Our target was a DUF218 domain-containing protein, with this sequence: MDAAHDTDRPDEAILILGAAVWPGERPSPTLKRRTEMAARLWHAGRGRAVIPCGGLGRHPPSEAEVMRRLLIAAHVPAEAIHLEDRSVRTGENIRFAQPILARLSLGRALIVTDRYHLPRVRLLARRAGLRADVAAPPLRGGRIWPQIKGALREIAAYGVALLGFRN

We started from this 72-residue minibinder: MPWDNPNLSDEEKLEIALDDLEEFIDQLEDFDEMTLEDFESWKASPSFQFYYEAFGGKELDEKLDREMEAKQ

Folding the sequences together gives this model.
Amino acid sequence: MDAAHDTDRPDEAILILGAAVWPGERPSPTLKRRTEMAARLWHAGRGRAVIPCGGLGRHPPSEAEVMRRLLIAAHVPAEAIHLEDRSVRTGENIRFAQPILARLSLGRALIVTDRYHLPRVRLLARRAGLRADVAAPPLRGGRIWPQIKGALREIAAYGVALLGFRN
Amino acid sequence: MPWDNPNLSDEEKLEIALDDLEEFIDQLEDFDEMTLEDFESWKASPSFQFYYEAFGGKELDEKLDREMEAKQ
């Protein structure tokens, strides 16, 4: 029994937001991390279903299909997996998952995406009228975010320096 | 860029632009696992060039080039 849970959520589904599929039908590391997090949540007793979201991007197959393969390899029962494979945008991931939730009689989602996307995802869920919690895998490596912060700081410094130079 | 479609509302343009930026951020998290061929293709993409310019990468590269030339 999972002692960390203090609320019963019998109408919850795990909703996995899409990310890139790489050439050779391979998940991007982002797609893989989200899907593995979702599998861990499933095995921890969360969700009555798993809904991978994402249609065809730059490379086949659909993002949802690649996630389905990963979920099956992680021993999520195929019967629990319901694909949303038409969307090409995050808002569509959520909107197009709602008919699937309705067919399954599930009114609540646990949305799995990356930490830096959570504020927008919460907004999109609220606008769609979807009762949702969010979860995110830990960031890989940590060092990439400091490098991005450094780049953003350098851009700001150049902007300030350019505005400060008056010939 | 996909948000430059004149048939899109301003809200649709913003949504598409945010999705594109978020995809770029995912790629920044993932790039060290790309093959060399995929990385070079990514660097050549319109999205990469757009964000590289927006983040001031061209100005930084030009500054570094000038500093290297001054050492000679």

The site was mostly helical and rich in arginine. The binder's first helix ran across it, pairing acidic side chains with target R34, R120, R127 and R140, while its second helix reached target P23 and R26. All structures and outcomes here were computed, so every statement about binding is a prediction rather than a measurement.

We began with F55L, in the binder's third helix, which the model suggested left affinity lower than before. The phenylalanine had rested on target L152 and I155, whereas leucine, in a shifted pose, only grazed target E154. The smaller side chain probably could not cover that hydrophobic patch.

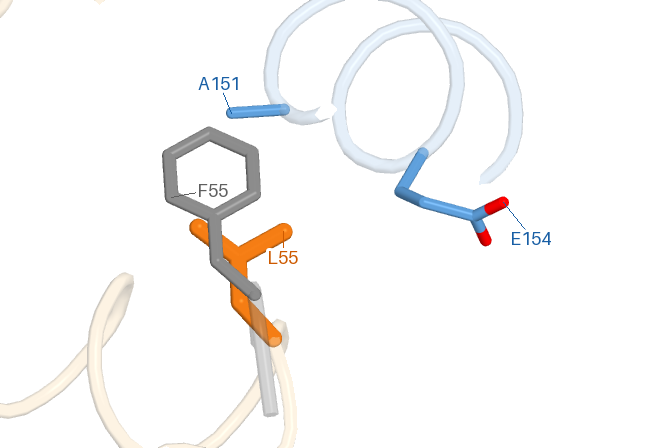
F55L near target A151 and E154, with the old binder overlaid on the new pose; in close-ups the old side chain is gray, the new one orange and target residues blue. These views use one predicted model apiece and draw its polar contacts as dashes; some don't hold up in repeat predictions, and the text doesn't count them.

Against the best design so far, still the original, E15G+L18K kept predicted affinity about at baseline. In the first helix, lysine lay against target R120 as leucine had, and the glycine backbone hydrogen-bonded to that arginine. Contacts gained elsewhere may have offset the loss of binder E23's salt bridge to target R58. We kept the original.

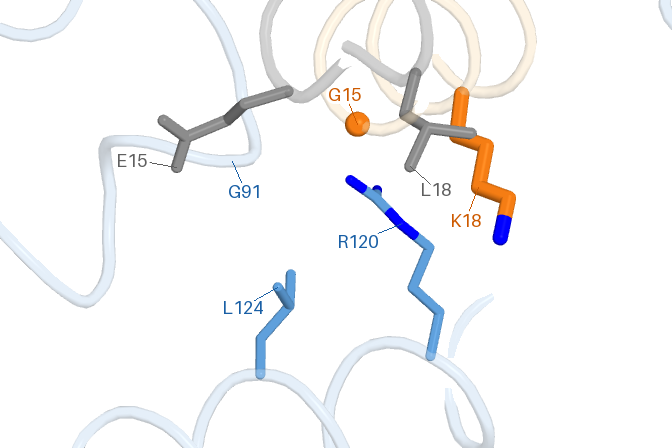
E15G+L18K with target G91, R120 and L124.

With A54V+L60E, modelled engagement of the target waned. These positions, in the third and fourth helices, made no steady target contact before or after. The pose moved and salt bridges to target R58 and R140 disappeared, so the effect was presumably indirect.

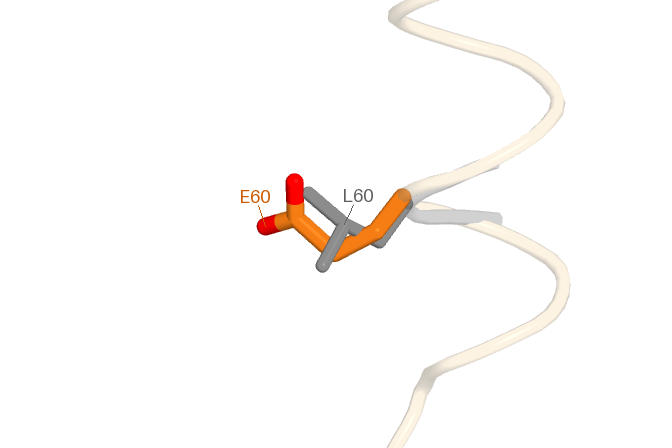
L60E, with the old binder overlaid on the new pose and no target residue close enough to draw.

Relative to the original, E11L+E33L greatly weakened the predicted association, leaving no reliable pose. These first-helix glutamates had formed salt bridges with target R127 and R140, respectively. Leucine can form neither, a plausible cost on so basic a surface, though we could not apportion it.

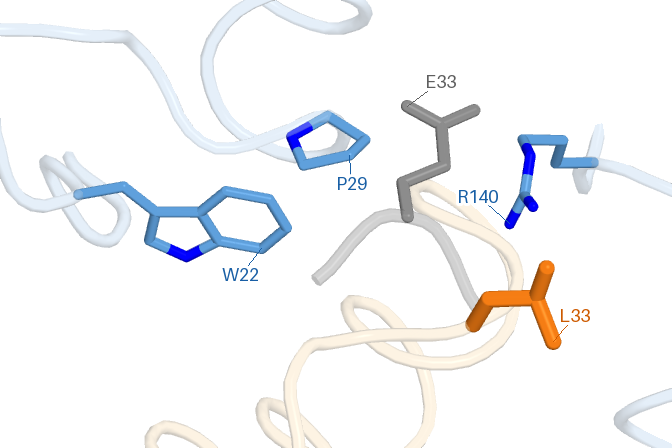
E33L, overlaid on the earlier pose, with target W22, P29 and R140.

For L28M+M34Y, the model suggested far lower affinity and could not place the binder confidently. Binder L28, in the first helix, had brushed target I148, and M34, in the following loop, had leaned on target W22. A bulky tyrosine may have fitted poorly there, but the contacts did not settle the cause.

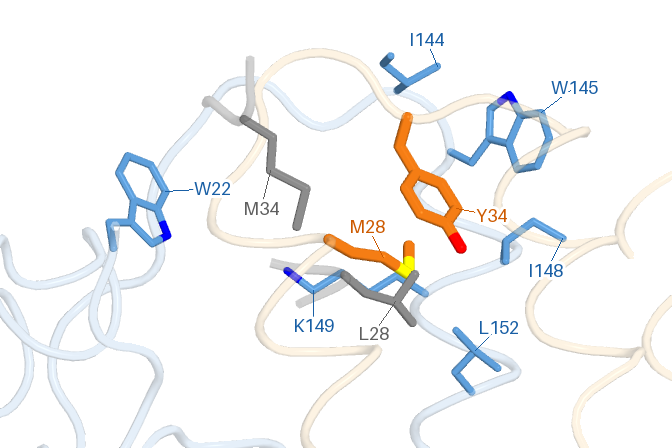
L28M+M34Y with target W22, I144, W145, I148, K149 and L152.

With the original still our baseline, D26H+D38Y sharply lowered predicted affinity, and no dependable pose emerged. Binder D26, in the first helix, had paired with target R34 and hydrogen-bonded to target Y116 and H117. Binder D38, in the second, had paired with target R26. Trading both charges for rings likely removed useful anchors.

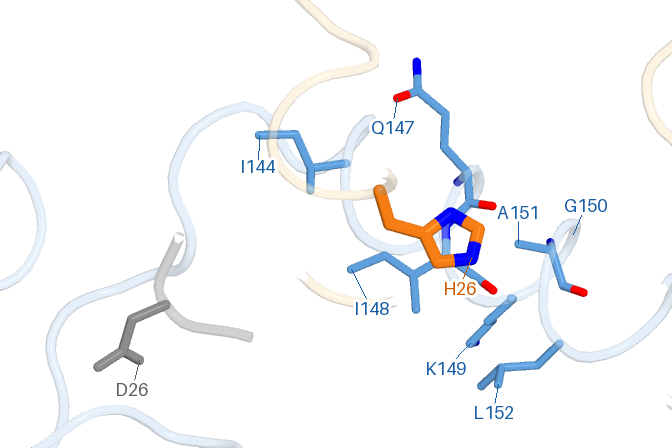
D26H, overlaid on the earlier pose, with target I144, Q147, I148, K149, G150, A151 and L152.

In the E29A+S41D design, predicted engagement intensified. Binder S41, in the second helix, had made no steady contact, but aspartate formed a salt bridge with target R58, hydrogen-bonded to target H59 and sat against target P23. In the first helix, position 29 gave up a backbone hydrogen bond to target R140, and its alanine lightly touched target Y116, I144 and I148. An acid beside an arginine and a small group beside hydrophobic residues both made chemical sense. This became the best design so far, and we carried both replacements forward.

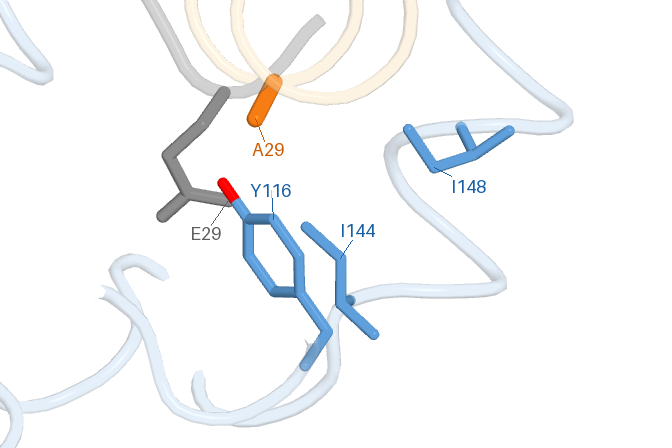
E29A with target Y116, I144 and I148, the old binder overlaid on the new pose.

Relative to that design, E33K+S45N weakened the modelled association. Lysine still touched target P29 but lost the salt bridge to target R140. At loop position 45, asparagine rested on target R58 just as serine had, making the charge reversal the likelier cause.

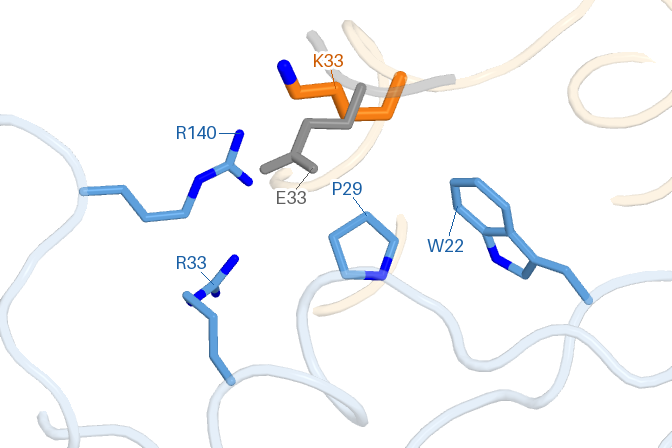
E33K with target W22, P29, R33 and R140.

The model suggested that L18E+D26E, both in the first helix, left affinity lower. Binder E18 gained a salt bridge to target R120. E26 kept the one to target R34, but lost its contact with target T30 and its hydrogen bond to target Y116. Charge alone seemed insufficient, and the longer side chain at 26 may have fitted less well.

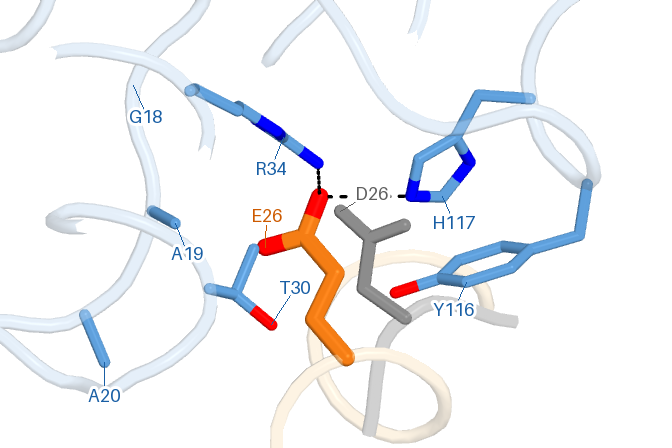
D26E with target G18, A19, A20, T30, R34, Y116 and H117.

Against the same baseline, A29V+E33A cut predicted affinity steeply, with no trustworthy pose. Alanine at 33 could not pair with target R140, while branched valine at 29 may have crowded target Y116, I144 and I148. Either could have been responsible.

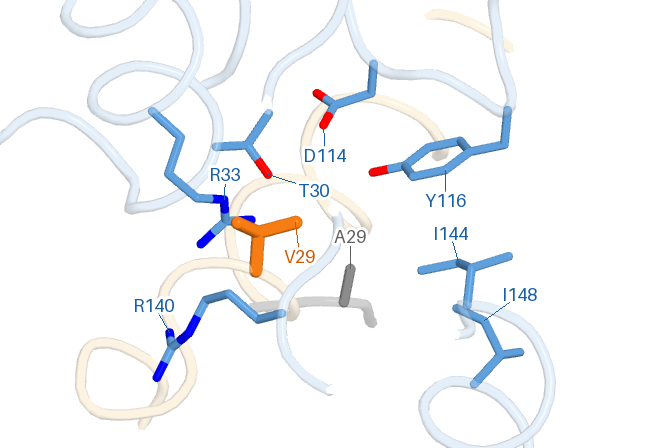
A29V, overlaid on the earlier pose, with target T30, R33, D114, Y116, R140, I144 and I148.

With D38W+M68R, computed engagement fell dramatically, and the binder's placement became uncertain. Binder M68, in the fourth helix, had no steady target contact, whereas D38 had touched target W22 and paired with target R26. As with tyrosine earlier, suspicion fell on exchanging that small acid for a large ring.

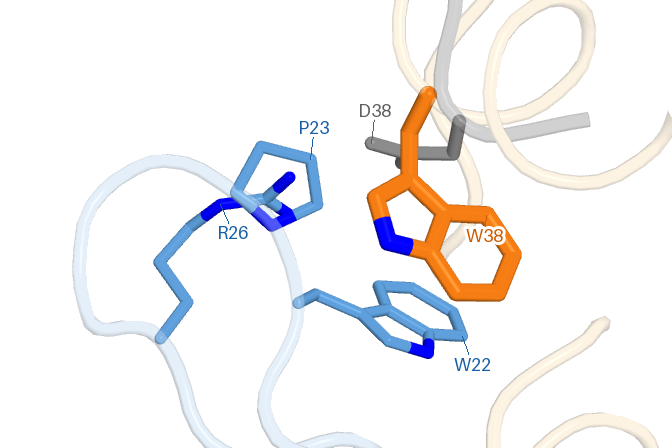
D38W, overlaid on the earlier pose, with target W22, P23 and R26.

Compared with the best design so far, D41Q+L64S weakened the predicted association. Neutral glutamine lost the aspartate's hold on target P23, R58 and H59, while fourth-helix position 64 lost only a glancing touch on target V160. That supported a role for D41, without isolating it.

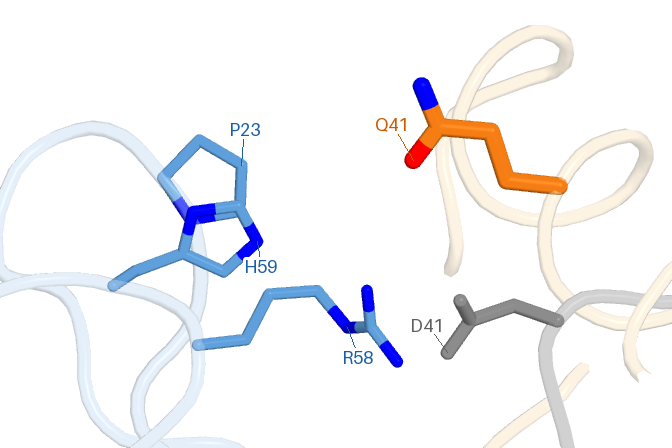
D41Q with target P23, R58 and H59.

For L18I+A29V, the model suggested much lower affinity and found no convincing pose. Binder L18 had lain against target R120, and isoleucine changed its shape. But valine at 29 had now accompanied a collapse with different partners, pointing toward limited room near target Y116 and I148.

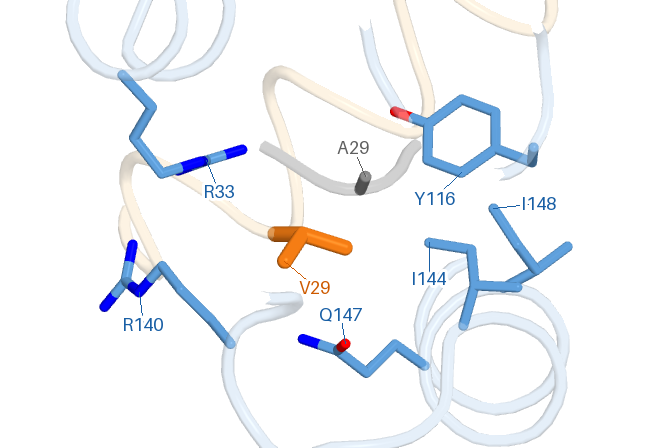
A29V, overlaid on the earlier pose, with target R33, Y116, R140, I144, Q147 and I148.

On the same background, E33D+D38S lowered predicted affinity. The shorter acid at 33 still reached target R140, but serine at 38, though touching target W22, lost the salt bridge to target R26. The pose also shifted, taking binder L28 off target I148. Position 38 appeared to need charge as well as modest size.

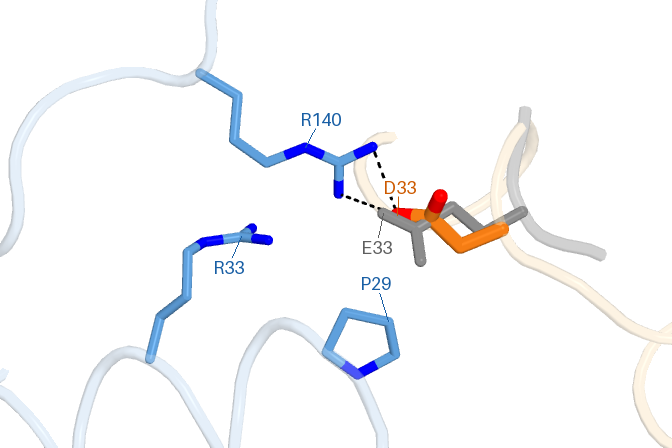
E33D with target P29, R33 and R140.

In the D26N+A29V design, modelled engagement dropped drastically, again without a credible pose. Asparagine preserved the shape of binder D26 but not the charge that paired with target R34. Because the suspect valine was also present, this told us little about asparagine itself.

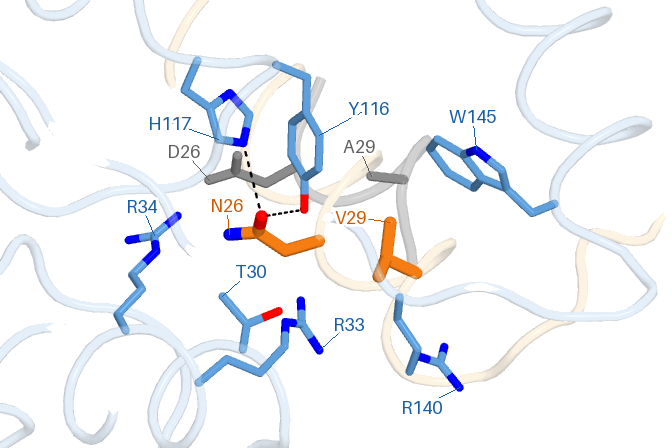
D26N+A29V with target T30, R33, R34, Y116, H117, R140 and W145.

Relative to the best design so far, D32E+K63Y strengthened the predicted association. Binder D32, near the end of the first helix, had only skimmed target R140, but the longer glutamate hydrogen-bonded to the backbone of target R143 and I144. In the fourth helix, K63 had made no steady contact, while tyrosine settled against target R143, I144 and Q147. Binder E67 also gained a salt bridge to target R143. Together the replacements seemed to extend the interface, and we kept both.

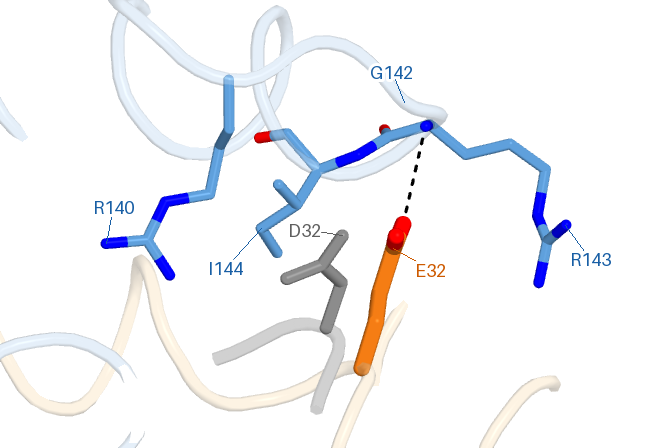
D32E with target R140, G142, R143 and I144.

The model suggested that E23Q, added to that design, left affinity higher still. This first-helix glutamate had lost its pairing with target R58 when E29A+S41D came in, and glutamine merely brushed target V88. Elsewhere, binder I25 gained contact with target A151 and I155, and binder D19 regained a hydrogen bond to target T90 but lost its salt bridge to target R120. Removing an unpaired charge may have helped the helix settle, though the local contact explained little. We carried E23Q forward.

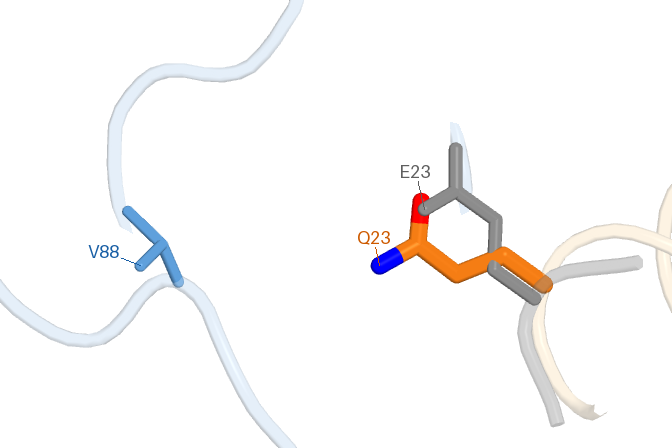
E23Q with target V88.

With that as the baseline, A44T+E53D lowered predicted affinity. Threonine in the second helix hydrogen-bonded to target R58, which alanine had scarcely touched, and third-helix position 53 stayed off the target. Binder E32, however, lost its hold on target I144, which may have outweighed the new bond.

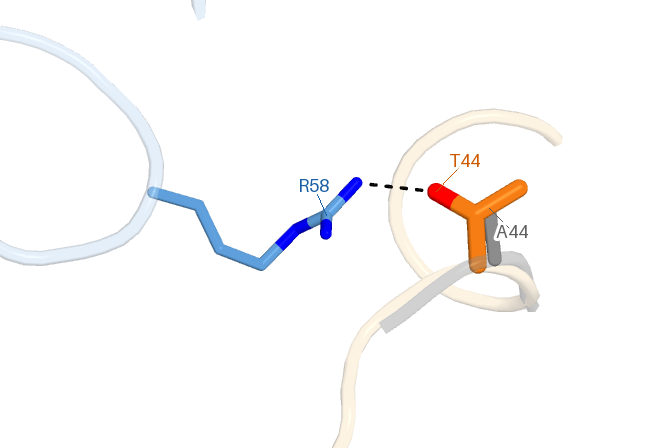
A44T with target R58.

The best design overall therefore carried E23Q+E29A+D32E+S41D+K63Y. It had a confidently modelled interface and was predicted to bind far better than the start.

Here is its sequence: MPWDNPNLSDEEKLEIALDDLEQFIDQLADFEEMTLEDFEDWKASPSFQFYYEAFGGKELDEYLDREMEAKQ

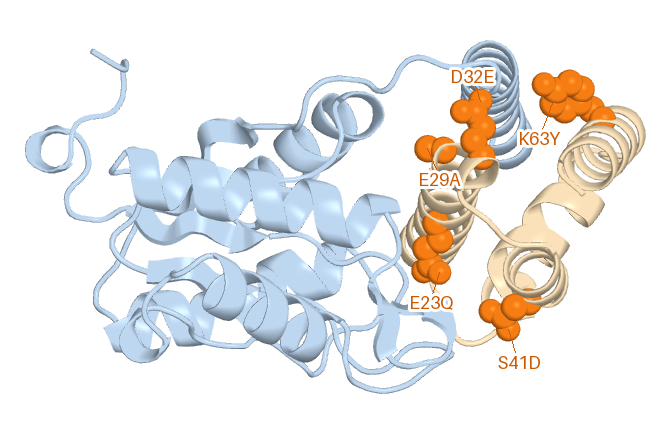
The whole final complex, with the target pale blue, the binder pale orange and side chains that differ from the start as orange spheres.

So what did this target want? The predictions favored acids placed where they could reach its arginines: binder E11 and E15 at target R127, E22 at R120, D26 at R34, D30 and E33 at R140, D38 at R26, D41 at R58 and E67 at R143. Length seemed to matter, with aspartate favored at binder position 26 and glutamate at 32, where it reached the target backbone. At 23, where the acid had lost its partner, neutral glutamine did better.

Alongside those charges, the predictions favored hydrophobic cover: binder L21, I25 and F55 around target I155, and binder L28 and F31 on target I144. The favored design also had a small alanine at 29 and a tyrosine at 63 against target Q147. The things to avoid were valine at 29, leucine at 55, large rings at 38, and loss of the negative charge at 26, 33, 38 or 41. Most of those lessons came from paired replacements, so they remain inferences about what the model preferred.